Q: The target is protein translation factor SUI1 homolog, from Megamimivirinae: MLNRIIYDPFNDGLDTEQHFEKIHIKTKQRTKTKSITIIENIPEKIDLKLFLKKLKYTFHCSGSIQQNYDDDSKFIQLSGDHRELVKNFLIKNSIVKESNIVMHGY

The starting antibody Fv, numbered sequentially along each chain, is: VH: QVQLVQSGAEVKKPGASVKVSCKASGYTFTSYPIHWVRQAPGQGLEWMGYIVPSKGKTKYNEKFRGKATMTSDTSASTAYMELSSLRSDDTAVYYCARIEEYTNLFAYWGQGTTVTVSS VL: DIVMTQSPSTLSASVGDRVTITCKASQDIDENLAWYQQKPGKAPKLLISDADDLESGVPSRFSGSGSGTEFTLTISSLQPDDFATYFCQQGNELPLTFGQGTKLEIK

Backbone model:
Amino acid sequence: MLNRIIYDPFNDGLDTEQHFEKIHIKTKQRTKTKSITIIENIPEKIDLKLFLKKLKYTFHCSGSIQQNYDDDSKFIQLSGDHRELVKNFLIKNSIVKESNIVMHGY
Amino acid sequence: QVQLVQSGAEVKKPGASVKVSCKASGYTFTSYPIHWVRQAPGQGLEWMGYIVPSKGKTKYNEKFRGKATMTSDTSASTAYMELSSLRSDDTAVYYCARIEEYTNLFAYWGQGTTVTVSS
Amino acid sequence: DIVMTQSPSTLSASVGDRVTITCKASQDIDENLAWYQQKPGKAPKLLISDADDLESGVPSRFSGSGSGTEFTLTISSLQPDDFATYFCQQGNELPLTFGQGTKLEIK
Repeated sequence: MLNRIIYDPFNDGLDTEQHFEKIHIKTKQRTKTKSITIIENIPEKIDLKLFLKKLKYTFHCSGSIQQNYDDDSKFIQLSGDHRELVKNFLIKNSIVKESNIVMHGY
Repeated sequence: QVQLVQSGAEVKKPGASVKVSCKASGYTFTSYPIHWVRQAPGQGLEWMGYIVPSKGKTKYNEKFRGKATMTSDTSASTAYMELSSLRSDDTAVYYCARIEEYTNLFAYWGQGTTVTVSS
Repeated sequence: DIVMTQSPSTLSASVGDRVTITCKASQDIDENLAWYQQKPGKAPKLLISDADDLESGVPSRFSGSGSGTEFTLTISSLQPDDFATYFCQQGNELPLTFGQGTKLEIK
């Protein structure tokens, strides 16, 4: 009976990725003419104020850090539909891997 | 179409309690918190706190902790605020309010309930 | 607690005037600011959300601007119906706080 262990020397350190809560990016229609982008489950290691500041500057939009009424969790809310731009920003700046991003409302 | 209708004016003596009601219609009552805001005569607005009807979760402005108790009845689509141990400086108009979706800004207000505490 | 300071406390103006009311936050609130109109014996009415977003049904003579700590409400051509007290409110963090109000009196 042969037991084979497949070793992948390029797969070191991916263990942390498999258990992370994924970042959720979604769009909501706030009014008939206005939409918003909501970014939830942002890892605690990320400074929300600095992150929001960079997003507002990069996308030329307004935004805020908000708190869910149900559980007090924090999220970022941006004016307009920036779902794809936020995703690309996160990936481009190596903040999270694409596999840890969930896109909604497209 | 969203409407918040409050109970009528109350006159109370110091040391009594009062329970103000806020009946909601035109939306799903359990989907939004109900906030309470007071306005003393000739003065500005003070945020008192909120209740999340789906869970009964409350958050109070520390100024009103122990003074105000917020509850709700989801079967009646009604929020309540009870003020205990009334004093003359509790004389005010009390509003219930609901946020505009995805904000902490109040798009919908009840008509207000005047509570008068006379010595 | 975030302190919201309005100026002026009272403003007298004539019909047709352009008026400006200022609201200053004690710390950065981004654009998490509302403007309310309140007439005697009535509940506040939301005019502007998110510093500059005009609410549905509010006349276009009302406008808002600002970000961070300093905000303005402008009425471009004052009408008789605009006699009221105006409040700003920050929605950035708890406790939610209001400015002390500006009473707009029509001459």

A: All structures and effects on binding here are computed predictions, not measurements.

Q: Does heavy-chain E100->D cost us anything in binding?

A: Yes, predicted binding falls. The glutamate forms a salt bridge with target R30, while aspartate makes no steady contact. The charge is the same, so the shorter side chain probably lacks the reach.

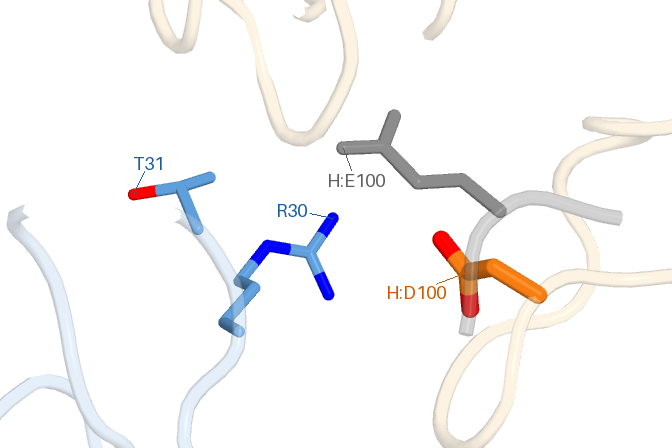
Heavy-chain E100->D near target R30 and T31, with the old side chain gray, the new one orange and target residues blue. Throughout, dashed lines are the polar contacts of just the one model drawn; the text follows the consensus of the predictions, so the two can differ.

Q: What is your best estimate for light-chain L94->I?

A: It strengthens binding, by this estimate, and this candidate becomes the parent. Neither side chain steadily touches the target. A salt bridge appears between light-chain D52 and target K34, but the contacts do not explain how the mutation brings that about.

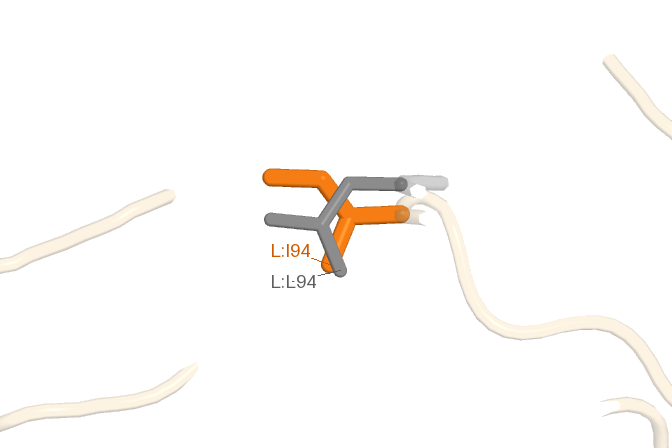
Light-chain L94->I, with no target residue close enough to draw.

Q: Is binding gained or reduced with heavy-chain Y50->W + light-chain D30->L?

A: Greatly reduced, in the prediction. In the parent, the tyrosine rests against target Y69 and the aspartate pairs with target K56. The candidate has no reliable placement on the target, and this pair alone cannot show which mutation is responsible.

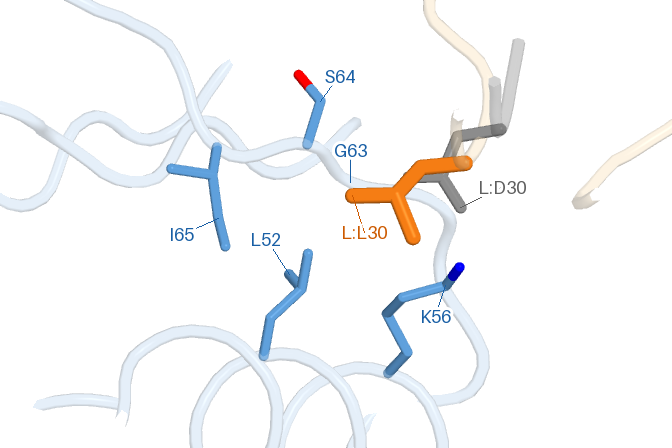
Light-chain D30->L near target K56, G63 and S64.

Q: Does heavy-chain P33->M + heavy-chain E101->R improve affinity?

A: No, predicted affinity drops sharply. The proline lies against target Y69, and the glutamate only grazes target R30. No dependable complex emerges with the pair. Crowding or added positive charge could be at fault, but the effects cannot be separated.

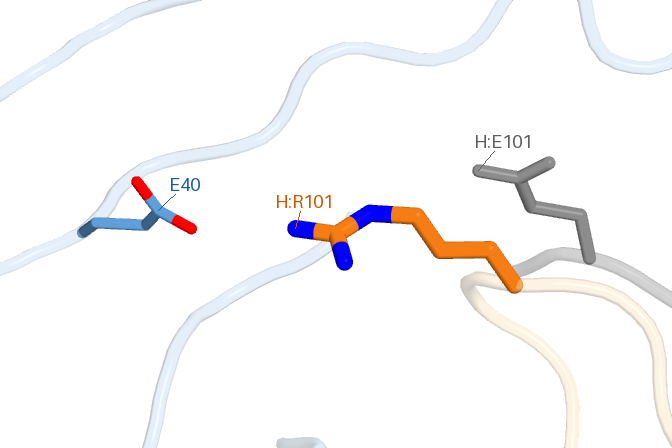
Heavy-chain E101->R, laid onto the parent's pose, near target E40.

Q: Characterise the effect of light-chain D30->E.

A: Neutral: modelled binding is about the same, so the parent stays. Glutamate keeps the salt bridge to target K56 and also touches target G63, without evident benefit.

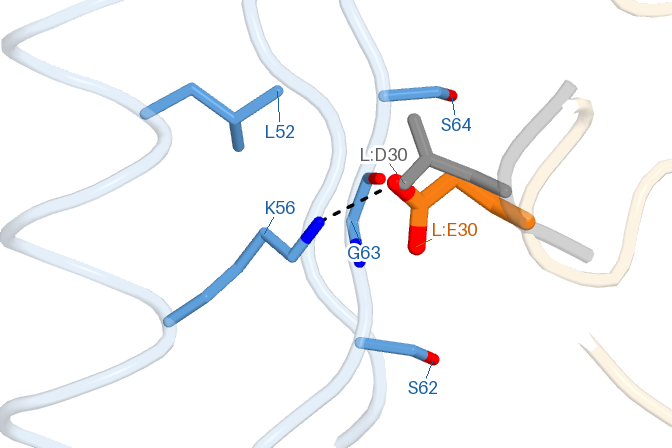
Light-chain D30->E near target K56 and G63.

Q: Does heavy-chain I99->W cost us any binding?

A: Yes, some predicted binding is lost. Isoleucine sits against target Y69; tryptophan does too and adds a hydrogen bond, but the binder shifts. Heavy-chain H35 and N104 lose their hydrogen bonds to that tyrosine, and heavy-chain E100 loses its salt bridge. New contacts with target R30 and F75 apparently cannot repay the disruption from the larger ring.

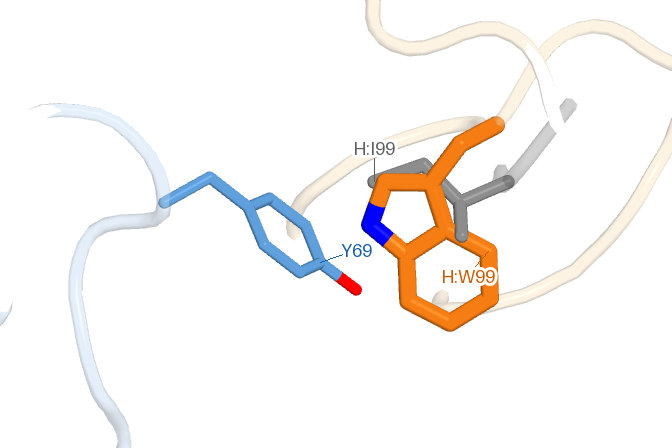
Heavy-chain I99->W beside target Y69.

Q: Would you estimate that heavy-chain P33->K strengthens, weakens or preserves binding?

A: Weakens it greatly, by this estimate. Proline offers target Y69 a compact, nonpolar surface, and with lysine no trustworthy pose is found. A long, charged side chain probably suits that spot poorly, and the loop may also miss proline's rigidity.

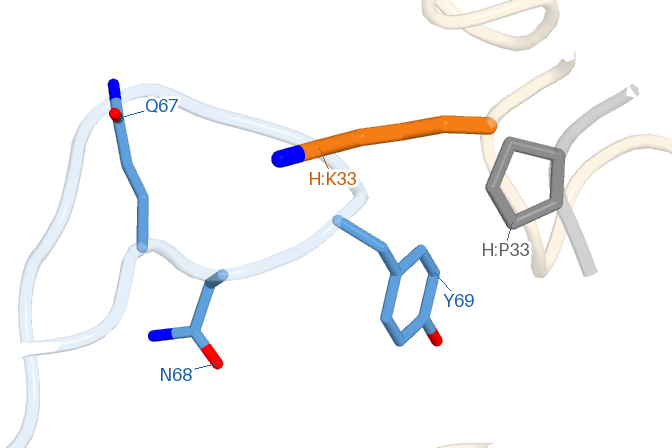
Heavy-chain P33->K near target Q67, N68 and Y69.

Q: Is binding gained or reduced with heavy-chain N104->F?

A: Neither; it is predicted to be about unchanged, and the parent is kept. Asparagine's hydrogen bond to target Y69 gives way to packing against target Q67 and Y69. The binder shifts, separating heavy-chain H35 from target Y69 and breaking the heavy-chain E100 salt bridge. In exchange, heavy-chain S31 and Y50 hydrogen-bond to target Y69, and heavy-chain K55 pairs with target D70. The gains and losses seem to cancel.

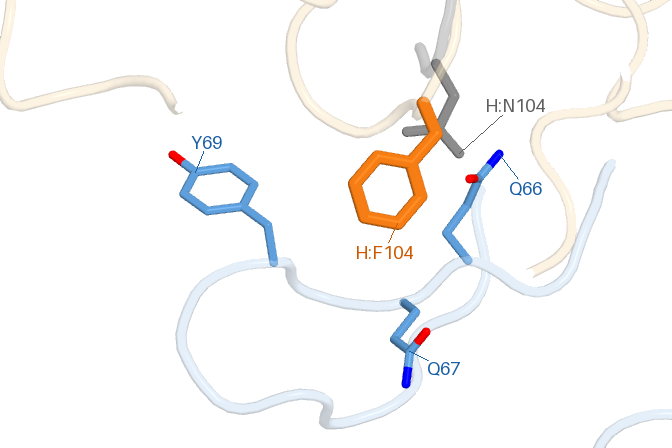
Heavy-chain N104->F near target Q66, Q67 and Y69.

Q: Can you tell me whether heavy-chain T28->I improves affinity?

A: Computed affinity is steady, and the mutation is not kept. Neither residue has a lasting target contact. Elsewhere, heavy-chain K57 and Y102 gain packing, while light-chain S49 loses a hydrogen bond to target R30.

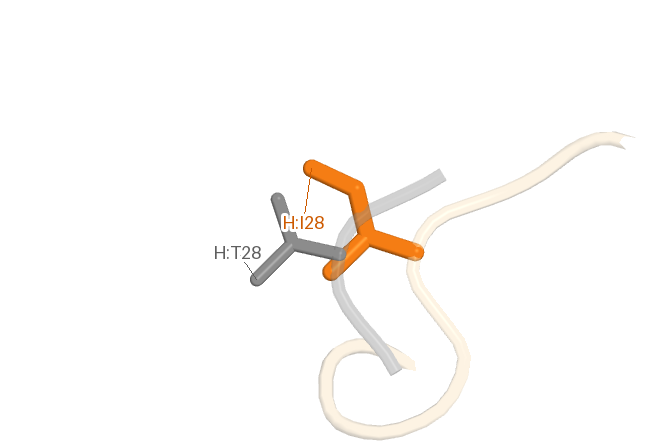
Heavy-chain T28->I, with no target residue close enough to draw.

Q: Characterise the effect of heavy-chain Y50->M.

A: Very unfavourable: predicted binding suffers badly. The parent's ring lies against target Y69, whereas the methionine candidate cannot be placed with confidence. A flexible chain may be a poor substitute for that flat surface.

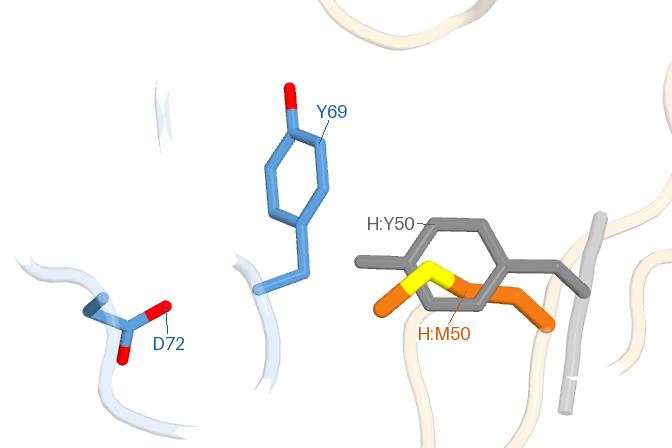
Heavy-chain Y50->M near target Y69 and D72.

Q: Is there a cost to heavy-chain V52->R?

A: Yes, modelled binding declines. Valine touches target Y69, while arginine instead forms a salt bridge with target D70. Heavy-chain K55 loses its contact with that aspartate, and heavy-chain E100 its bridge to target R30. The new charge pair seems worth less than what it replaces.

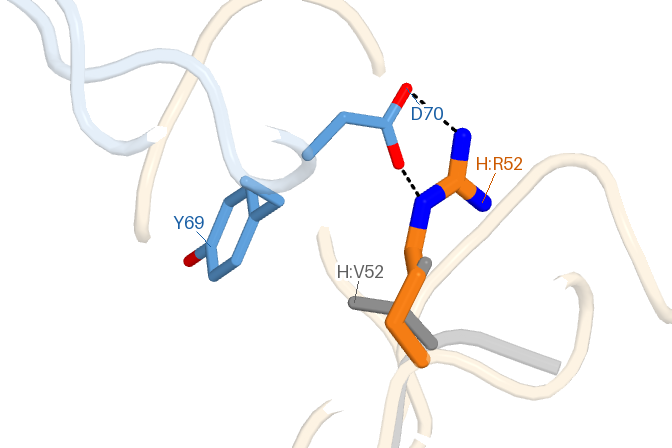
Heavy-chain V52->R near target Y69 and D70.

Q: What is your estimate for heavy-chain N104->I?

A: It is expected to weaken binding greatly. Isoleucine cannot supply asparagine's hydrogen bond to target Y69, and no reliable complex results. Since phenylalanine is tolerated, losing that bond cannot be the whole reason; branching close to the backbone may fit badly.

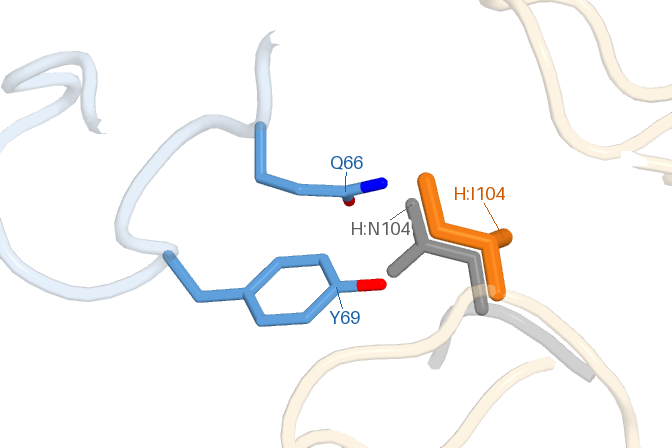
Heavy-chain N104->I near target Q66 and Y69.

Q: Is binding gained or reduced with light-chain D30->S?

A: Gained, in the prediction, so it joins light-chain L94->I in the parent. Serine trades the salt bridge with target K56 for a hydrogen bond to the backbone of target G63, and light-chain N32 gains one to target S64. A small polar residue may let the loop settle against this strand better than either acidic residue does.

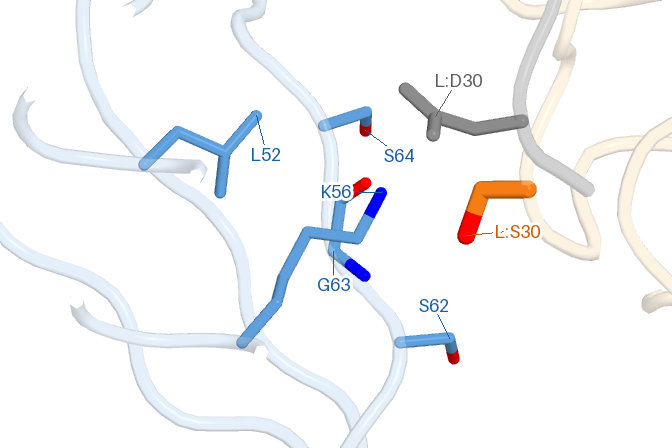
Light-chain D30->S near target K56, G63 and S64.

Q: Does heavy-chain Y50->A improve affinity?

A: No, predicted affinity drops steeply. Alanine still touches target Y69, but heavy-chain H35 and K57 lose their hydrogen bonds to that residue, and heavy-chain I99 loses its packing there. The binder's ring probably holds the target tyrosine in place for these neighbours.

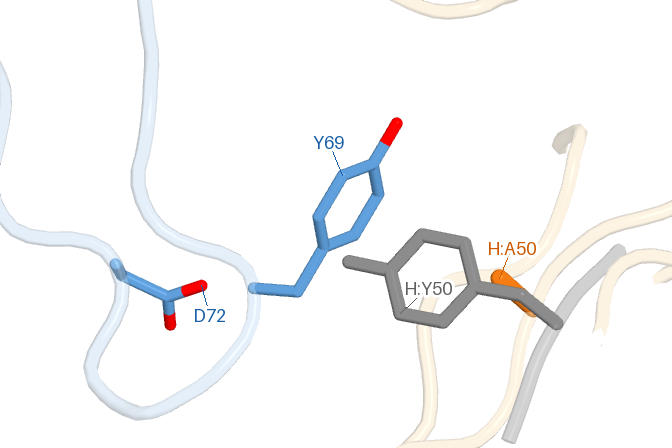
Heavy-chain Y50->A near target Y69 and D72.

Q: Characterise the effect of heavy-chain Y50->W alone.

A: Strongly unfavourable: modelled binding suffers, and the packing against target Y69 gives way to an uncertain pose. Being aromatic is apparently not enough, and tryptophan may be too bulky. This mutation could account for the earlier result with light-chain D30->L, whose own effect remains unknown.

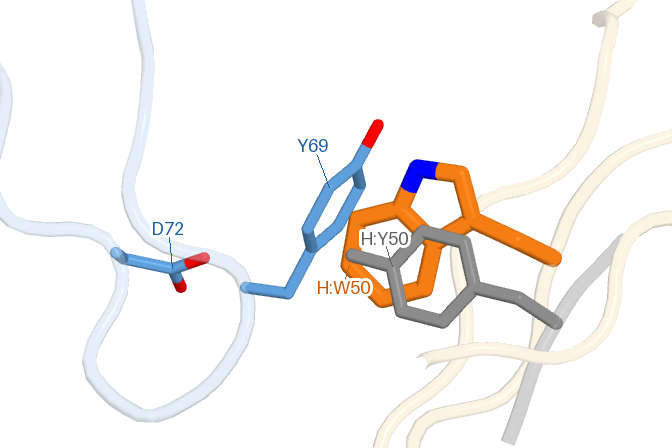
Heavy-chain Y50->W near target Y69 and D72.

Q: Does heavy-chain I99->L + light-chain N92->L cost us anything?

A: Yes, much of the predicted binding is lost. In the parent, the isoleucine supports target Y69, and the asparagine lightly brushes target S64, I65 and Q66. The candidate has no dependable pose, and neither mutation can be singled out.

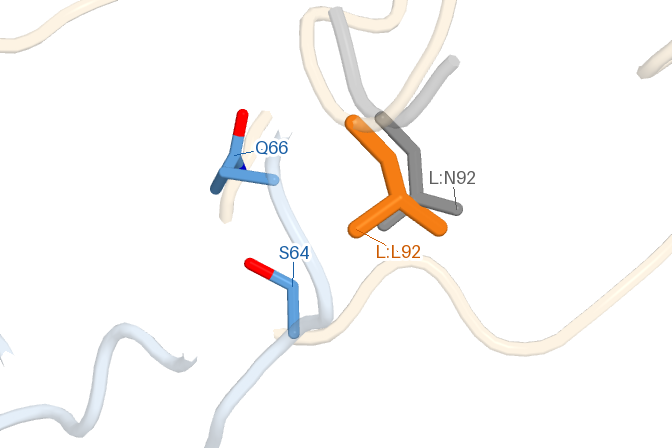
Light-chain N92->L near target S64 and Q66.

Q: Does heavy-chain E100->Q + light-chain D53->E strengthen, weaken or preserve binding?

A: Strengthens, by this estimate, and both are kept. In the current parent, heavy-chain E100 no longer has a steady contact, whereas glutamine lies against target R30 and hydrogen-bonds to it. Light-chain D53 merely touches target K34; glutamate forms a salt bridge with it and reaches target T31, plausibly through its extra length. Either mutation or both could supply the gain.

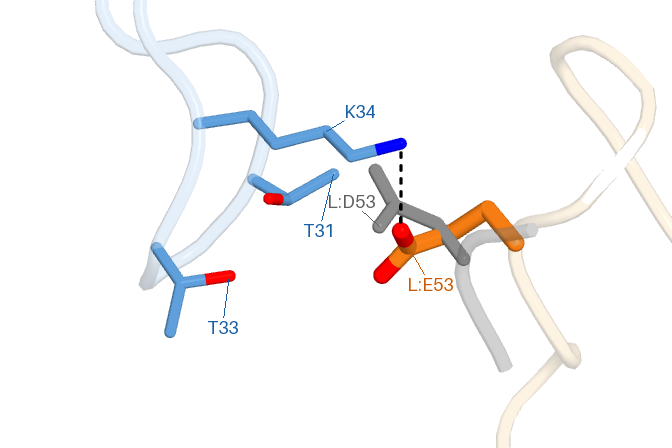
Light-chain D53->E near target T31, T33 and K34.

Q: Which design is best overall?

A: The one carrying heavy-chain E100->Q and light-chain D30->S + D53->E + L94->I. It is predicted to bind far better than the start, with a confidently modelled interface: VH: QVQLVQSGAEVKKPGASVKVSCKASGYTFTSYPIHWVRQAPGQGLEWMGYIVPSKGKTKYNEKFRGKATMTSDTSASTAYMELSSLRSDDTAVYYCARIQEYTNLFAYWGQGTTVTVSS VL: DIVMTQSPSTLSASVGDRVTITCKASQDISENLAWYQQKPGKAPKLLISDADELESGVPSRFSGSGSGTEFTLTISSLQPDDFATYFCQQGNEIPLTFGQGTKLEIK

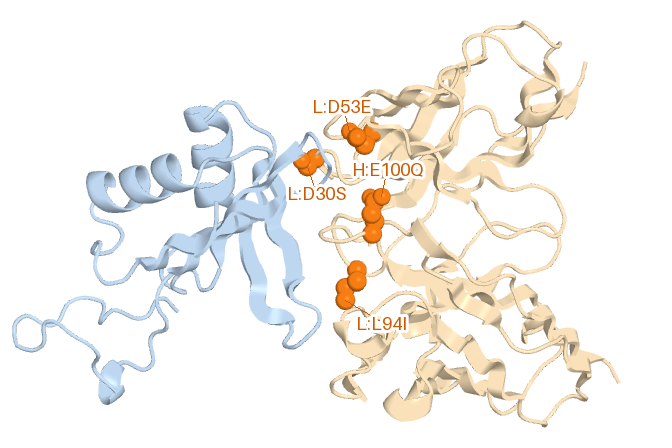
The whole final complex, with the target pale blue, the binder pale orange and side chains that differ from the start as orange spheres.

Q: What does this target want from a binder?

A: The predictions favour a closely fitted pocket for target Y69: tyrosine at heavy-chain 50, nonpolar packing from heavy-chain P33, V52 and I99, and hydrogen bonds from heavy-chain H35 and N104, although phenylalanine can replace that asparagine. Nearby, heavy-chain K55, K57 and K59 meet the acidic target D70 and D72, while heavy-chain Y102 covers target K28, I36 and I38.

Beyond the pocket, they favour polar side chains of suitable length. Small serine at light-chain 30 suits the backbone of target G63. Heavy-chain Q100 and light-chain D50 engage target R30, and acidic light-chain D52 and E53 pair with target K34, with the glutamine and glutamate supported only as a pair.

On the heavy chain, they argue against replacing Y50, putting long, positively charged residues at 33 or 52, and using tryptophan at 99, aspartate at 100 or isoleucine at 104.